A phenylalanine on a helix, with a valine and a glycine on the following turn, marks the site where a nanobody (VHH) is modelled against its target, an MltR family transcriptional regulator from Betaproteobacteria.

Target sequence: MALPENIDFRQINDLIGAFNKESDRGAAILAGSFLEHYLGVYLQSKTVDAKVAEKLFGAMGPLATFSQRVAVAYAFGFIDKELYRNIELIRKIRNYFAHHPFEGTFESDEVKGKVLSLSTYGGSPANYSAAHARQVYVFACGVICGHFWKRMHDSSEKNDEARAGGAQSM

Starting nanobody: QVQLVESGGGLVQAEGSLRLSCLVSGDIGFFYLLGWYRQAPGKQREFVARIFDNDAPYYADSVRGRFTISKDNSKKTLYLQMGSLQPEDTAVYYCRLESDESYWGQGTQVTVSS

Predicted starting complex, target first:
């Protein structure tokens, strides 16, 4: 399943369903790449000139890769430290699966340690299972995308201006 | 604002069954987890079960095989079917919705008599 270039975020339940039909490797790469893409959309929403900004995200641009997008997002304060930490864990898990096409699994110690460190992990390390870990990882990708969506829609509405003024005058 | 209201608690005999419900209201967003937690007197709140958007469940070992979590999106309701209840299951049961924020219900008491 290929990720849509211009996703309507309201269709996200259909996308989760598609991820759940994939192999563990397929789901990890698709969900992680969806987050990489949507981080790019979020960063582009922070630019003042969309035409110039497109060059930043092109194949040879300074924001072409997941790693570059995460670094810039954190360095300029578009994401906080906790979000940066979680996105970095997700990026590393995706890279693990990209480099292990035959033997990649959520049971590997490399992946397990990272999933246990995700803010979305709930449960005891003793109860770890690959099926739960995969769902935690996919959920983390989706929640972060939802967080970006919420920020973009809040900033595009006039409530931000009224809220800021109202909060200080309360 | 998200609100969670539990119901269905009560007194039940050991080996009995009980079904908890949690009515979810408000804008819950797109990616969320619904779950049940419980707190026995003098103990810390503990995980019982959670269900993902795709209806995949996950259970604490102490309840696996006896409890079933489910949801009905059309009724905006989360359920916990509890079977083979034991006195150790006595607790206040809380509904939780987890997204970019965490929301809790007020709780419903379950008491299992021997």
């Amino acid at each position: 399943m290929a990720l849509p270039e211009n996703i309507d975020f309201r269709q996200i339940n259909d996308l989760i369903g598609a991820f759940n039909k994939e192999s563990d490797r397929g789901a990890a790469i698709l969900a992680g790449s969806f987050l990489e893409h949507y981080l790019g959309v979020y960063l582009q929403s922070k630019t003042v000139d969309a035409k110039v900004a497109e060059k930043l995200f092109g194949a040879m641009g300074p924001l072409a890769t997941f790693s570059q997008r995460v670094a810039v997002a954190y360095a300029f304060g578009f994401i906080d430290k906790e979000l940066y930490r979680n996105i970095e864990l997700i990026r590393k898990i995706r890279n693990y699966f990209a480099h292990h096409p035959f033997e990649g699994t959520f049971e590997s110690d490399e992946v397990k340690g990272k999933v246990l460190s995700l803010s979305t992990y709930g449960g005891s390390p003793a109860n770890y299972s690959a099926a739960h870990a995969r769902q935690v990882y996919v959920f983390a990708c989706g929640v972060i995308c939802g967080h970006f969506w919420k920020r973009m829609h809040d900033s595009s509405e006039k409530n931000d201006e009224a809220r800021a003024g109202g909060a200080q005058s309360m | 604002q998200v609100q969670l209201v539990e119901s269905g608690g009560g007194l039940v005999q050991a080996e009995g069954s009980l079904r908890l419900s949690c009515l979810v209201s408000g804008d819950i967003g797109f990616f969320y987890l619904l779950g049940w937690y419980r707190q026995a007197p003098g103990k810390q709140r503990e995980f019982v079960a959670r269900i993902f958007d795709n209806d995949a469940p996950y259970y604490a070992d102490s309840v696996r095989g006896r409890f079933t979590i489910s949801k009905d999106n059309s009724k905006k309701t989360l359920y916990l079917q509890m079977g083979s209840l034991q006195p150790e299951d006595t607790a206040v049961y809380y509904c939780r919705l987890e997204s970019d924020e965490s929301y809790w219900g007020q709780g419903t008491q379950v008491t299992v008599s021997s």

Numbering runs sequentially along each chain and follows no antibody scheme. All structures and binding changes here are computed predictions, not measurements.

That phenylalanine is the target's Phe139, and at the start the binder's Leu33 and Phe52 both rest against it. To one side, CDR1 covers the target's Phe9, Ile12, Gly142 and Val143; to the other, CDR2 meets its Asn127, His132 and Gln135. Each step makes one swap in the best design so far.

The first step is F30V in CDR1, where the binder's Phe30 lies against the target's Phe9, Arg10 and Trp149. For this variant, we'd expect binding to be weaker than the starting design's, so Phe30 stays. The variant cannot be placed on the target with confidence. Valine is hydrophobic but may be too short to cover the surface that the ring reaches.

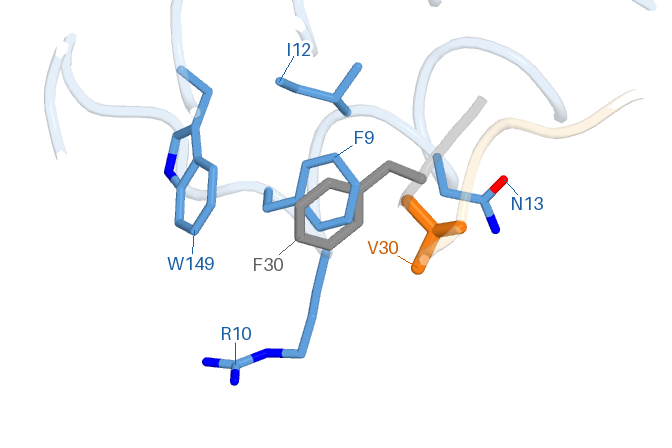
F30V near the target's Phe9, Arg10 and Trp149, with the old side chain gray, the new one orange and target residues blue. Dashes in these pictures mark polar contacts in a single prediction; the text counts only contacts that most of the models share.

L33M changes the CDR1 leucine that touches the target's Phe139. After this swap, the binder is predicted to bind tighter, and Met33 is carried forward. Its partner is still Phe139, so the contacts alone don't explain the gain. An unbranched, flexible side chain with a polarizable sulfur may fit the ring more closely.

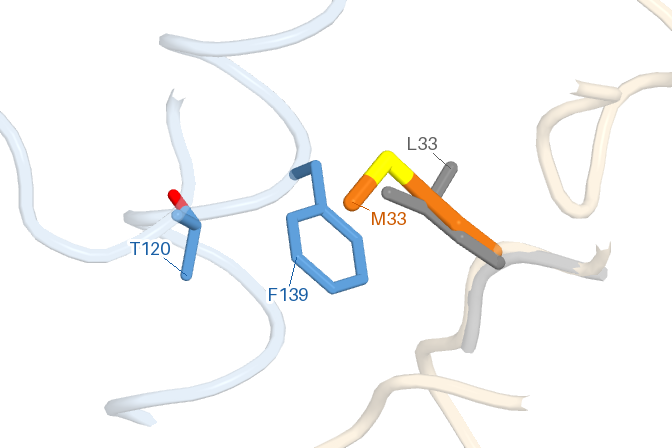
L33M beside the target's Thr120 and Phe139.

F52Y adds a hydroxyl to a CDR2 ring seated among the target's His132, Gln135, Val136 and Phe139. Affinity for the target is expected to decrease sharply, and the swap is dropped. No reliable arrangement of the complex emerges. The site may lack either room for the hydroxyl or a hydrogen-bond partner to make up for burying it.

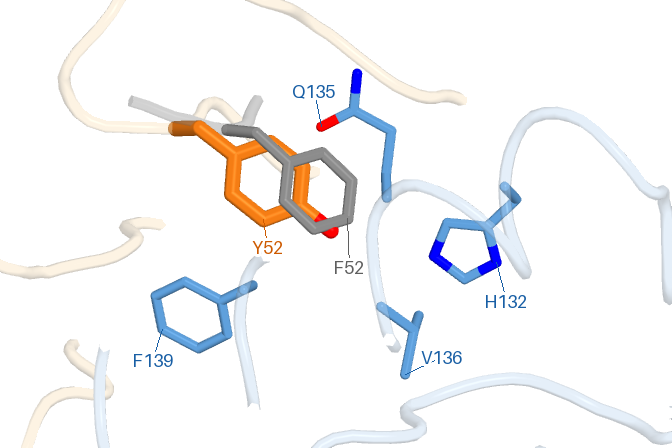
F52Y among the target's His132, Gln135, Val136 and Phe139.

F30S puts serine in place of the CDR1 ring, which now contacts the target's Phe9 and Arg10. Modelled with the target, this variant is seemingly a much weaker binder, and Phe30 remains. The variant's placement is uncertain. Serine fares worse than valine did, which suggests that both size and hydrophobicity count here, although the backgrounds differ at binder position 33.

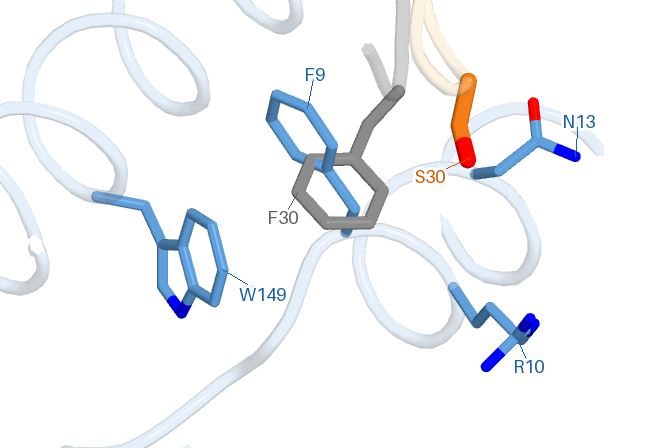
F30S with the target's Phe9, Arg10, Asn13 and Trp149.

F52V shrinks the binder side chain that meets the target's His132, Gln135, Val136 and Phe139. With it, the predicted complex seems far more loosely bound, so Phe52 is retained. There is no trustworthy structure from which to read contacts. Since tyrosine also fares badly, the site probably calls for a full ring with no polar tip.

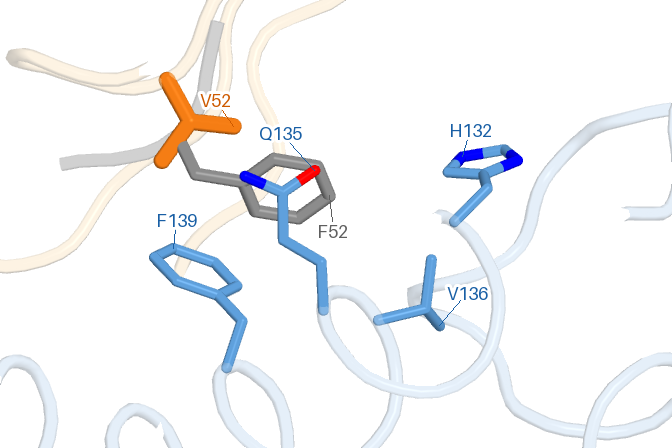
F52V facing the target's His132, Gln135, Val136 and Phe139.

Y58F removes the hydroxyl from a CDR2 tyrosine that hydrogen-bonds to the backbone of the target's Asn127 and leans on its His132. Predicted binding is up against the best design so far, and Phe58 joins Met33. The hydrogen bond is gone, and the ring contacts the target's Ala131, His132 and Gln135. Freed from that bond's geometry, it may settle better against the helix.

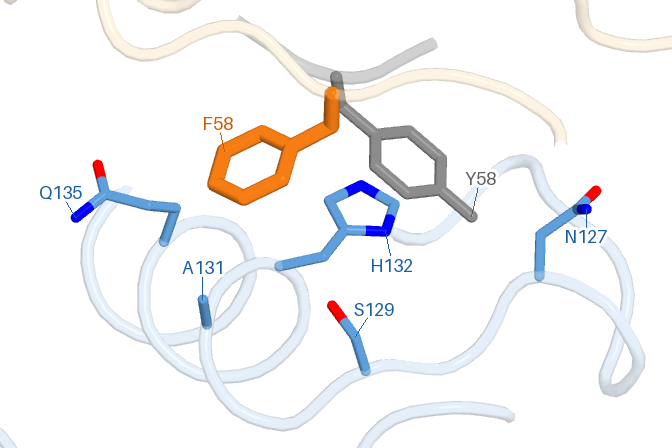
Y58F near the target's Asn127, Ala131, His132 and Gln135.

E98I replaces a CDR3 glutamate that only grazes the target's Thr120 and Phe139. We'd expect this variant to bind more strongly than the best design so far, and Ile98 is kept. The isoleucine sits against Thr120, plausibly offering nonpolar surface where a charge was poorly accommodated. Other contacts move too: the binder's Phe30 regains the target's Trp149, while its Asn54 and Ala56 lose the target's Gln135, and its Phe58 leaves the target's Ala131.

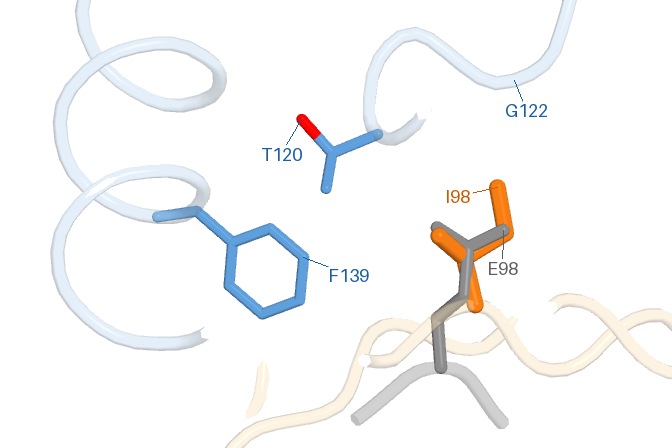
E98I beside the target's Thr120, Gly122 and Phe139.

M33L returns leucine to the CDR1 position touching the target's Phe139, now with Phe58 and Ile98 in the binder. After this swap, the binder is predicted to bind far more loosely, so Met33 stays. Leucine still reaches Phe139. The preference for methionine thus holds in both backgrounds and presumably reflects the fit against that ring.

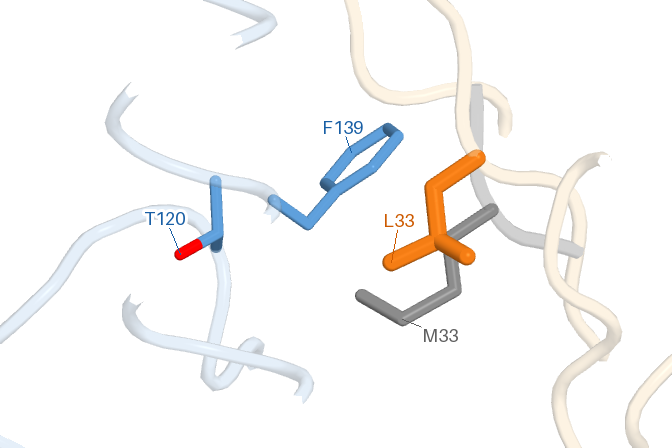
M33L next to the target's Thr120 and Phe139.

Y32H alters the neighbouring CDR1 tyrosine, which makes only glancing contact with the target's Phe139. Affinity is expected to fall steeply, and the swap is discarded. Histidine brushes Phe139 just as lightly, while the binder's Arg50 stops resting on the target's His132. The local contacts don't account for so large a drop; tyrosine may help hold the loops in shape.

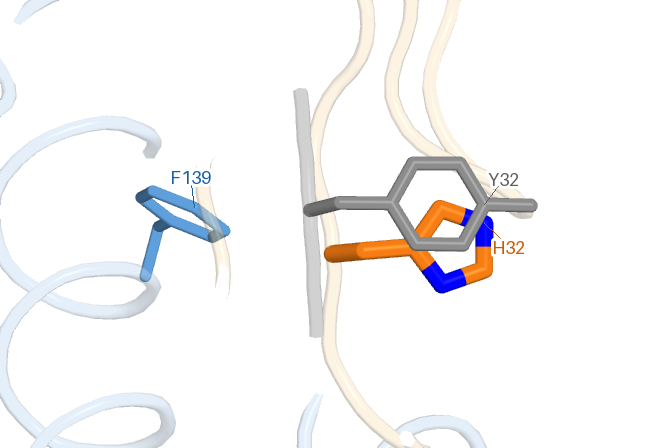
Y32H with the target's Phe139.

Y59F changes a CDR2 residue that makes a backbone hydrogen bond with the target's Asn127. The modelled variant is seemingly a weaker binder, so Tyr59 remains. The hydrogen bond survives, and the binder's Met33 picks up the target's Thr120. Neither explains the loss, though the hydroxyl might have a role within the nanobody itself.

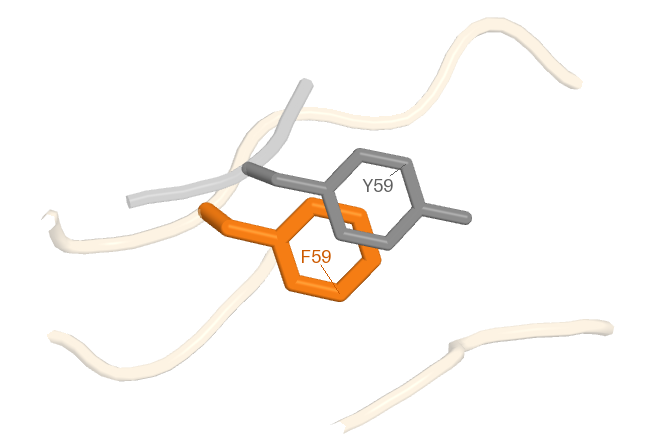
Y59F, with no target residue near enough to be drawn.

D100M replaces the CDR3 aspartate that forms a salt bridge with the target's Lys150. With this swap, the computed complex seems much more loosely bound, and Asp100 is retained. Where the variant would sit is unclear. Methionine cannot pair with lysine's charge, so the salt bridge may be what secures this edge of the interface.

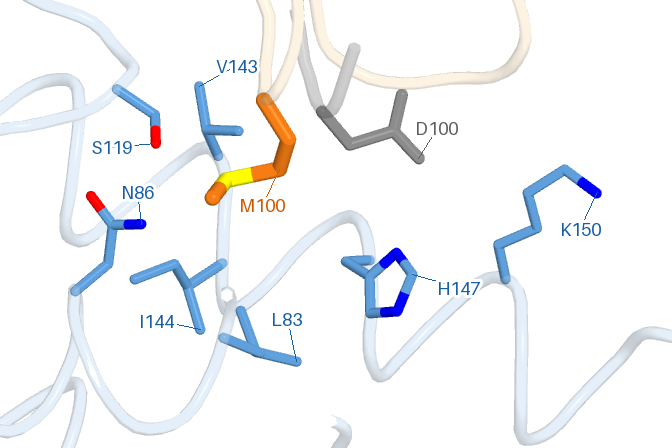
D100M near the target's Val143, Ile144, His147 and Lys150.

F31S exchanges the CDR1 ring nestled against the target's Phe9, Ile12, Gly142 and Val143 for serine. Predicted binding is far down against the best design so far, which keeps Phe31. The prediction settles on no dependable binding mode. Glycine leaves a hollow on a helix surface that a ring can fill, and serine probably leaves this greasy patch uncovered.

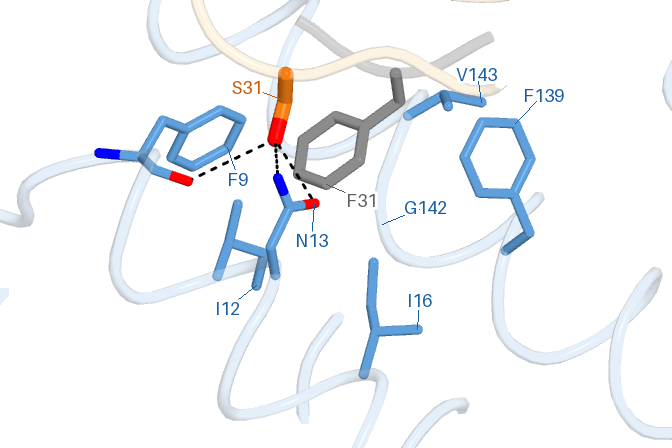
F31S among the target's Phe9, Ile12, Gly142 and Val143.

F58Y restores the hydroxyl to the CDR2 ring, which by now touches the target's Asn127, Ser129 and His132. For this variant, we'd expect weaker binding than for the best design so far, so Phe58 stays. Tyrosine remakes the hydrogen bond to the Asn127 backbone and still meets Asn127 and His132, but loses Ser129. Both directions of this swap suggest that the bond does not repay the cost of stripping water from the hydroxyl and constraining the ring.

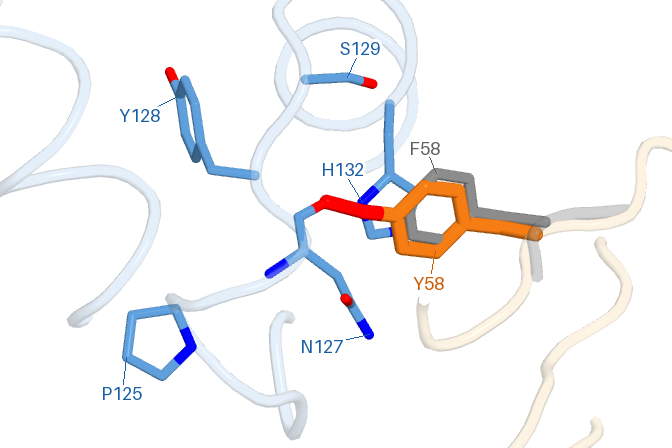
F58Y beside the target's Asn127, Ser129 and His132.

R96S shortens a CDR3 arginine that hydrogen-bonds to the backbone of the target's Gly122. Affinity is predicted to decrease greatly, and Arg96 is kept. Serine finds no lasting contact, and the nanobody shifts on the target. The binder's Tyr37 loses its own bond to Gly122, and its Phe52 leaves the target's His132, which gains a contact with binder Phe47 and a hydrogen bond from binder Arg50. Arginine's long reach to the loop appears to help set the binder's orientation.

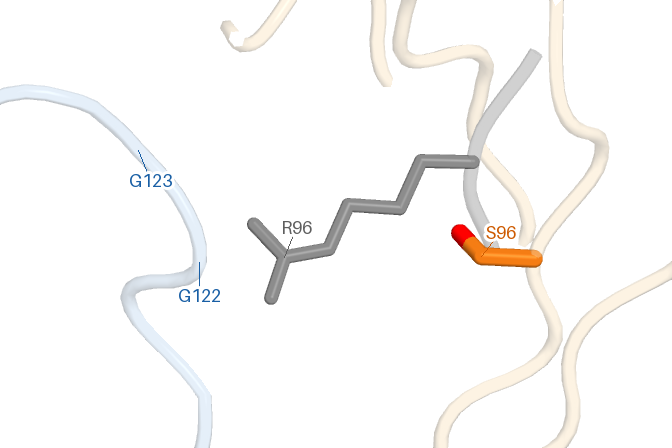
R96S by the target's Gly122 and Gly123.

D53Y puts tyrosine at a CDR2 position where aspartate has no consistent contact with the target. After this swap, the binder is expected to bind tighter, and Tyr53 is adopted. It hydrogen-bonds to the target's Asn13 and lies against Phe139. The longer side chain probably spans a gap that aspartate could not, putting both ring and hydroxyl to use, although the binder's Phe30 again loses the target's Trp149.

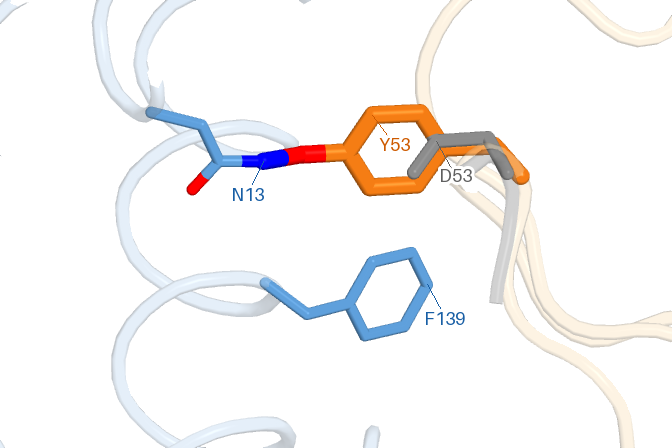
D53Y with the target's Asn13 and Phe139.

The best design overall carries L33M, D53Y, Y58F and E98I. It is predicted to bind far better than the start, and its interface is modelled with confidence.

Final nanobody: QVQLVESGGGLVQAEGSLRLSCLVSGDIGFFYMLGWYRQAPGKQREFVARIFYNDAPFYADSVRGRFTISKDNSKKTLYLQMGSLQPEDTAVYYCRLISDESYWGQGTQVTVSS

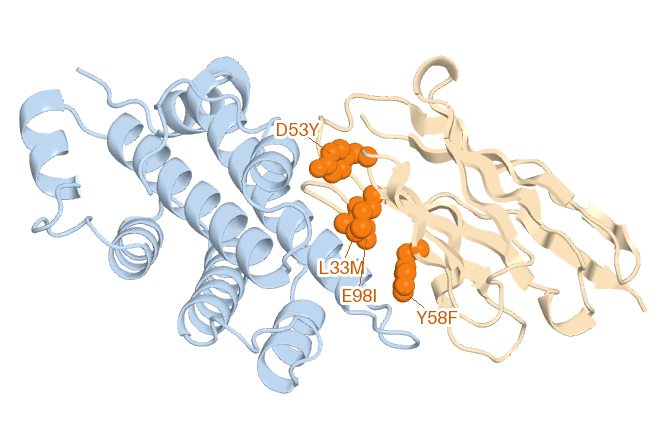
The whole final complex, with the target pale blue, the binder pale orange and the side chains that differ from the start as orange spheres.

The predictions favor a binder that surrounds the target's Phe139 with closely fitting, largely nonpolar side chains: phenylalanine at binder positions 31 and 52, methionine at 33, and a tyrosine at 53 that also reaches the target's Asn13. Around this core they favor Phe30 against the target's Arg10, Phe58 against its Asn127 and His132, and Ile98 against its Thr120. Polar anchors matter as well, namely the binder's Arg96 at the backbone of the target's Gly122, and the binder's Asp100, whose earlier salt bridge to the target's Lys150 is not among the final contacts.

The predictions disfavor small side chains at binder positions 30, 31, 52 and 96, a ring hydroxyl at 52 or 58, leucine at 33 and methionine at 100. They also favor keeping the binder's Tyr32 and Tyr59, where even conservative swaps lower expected binding although the side chains have little direct contact with the target.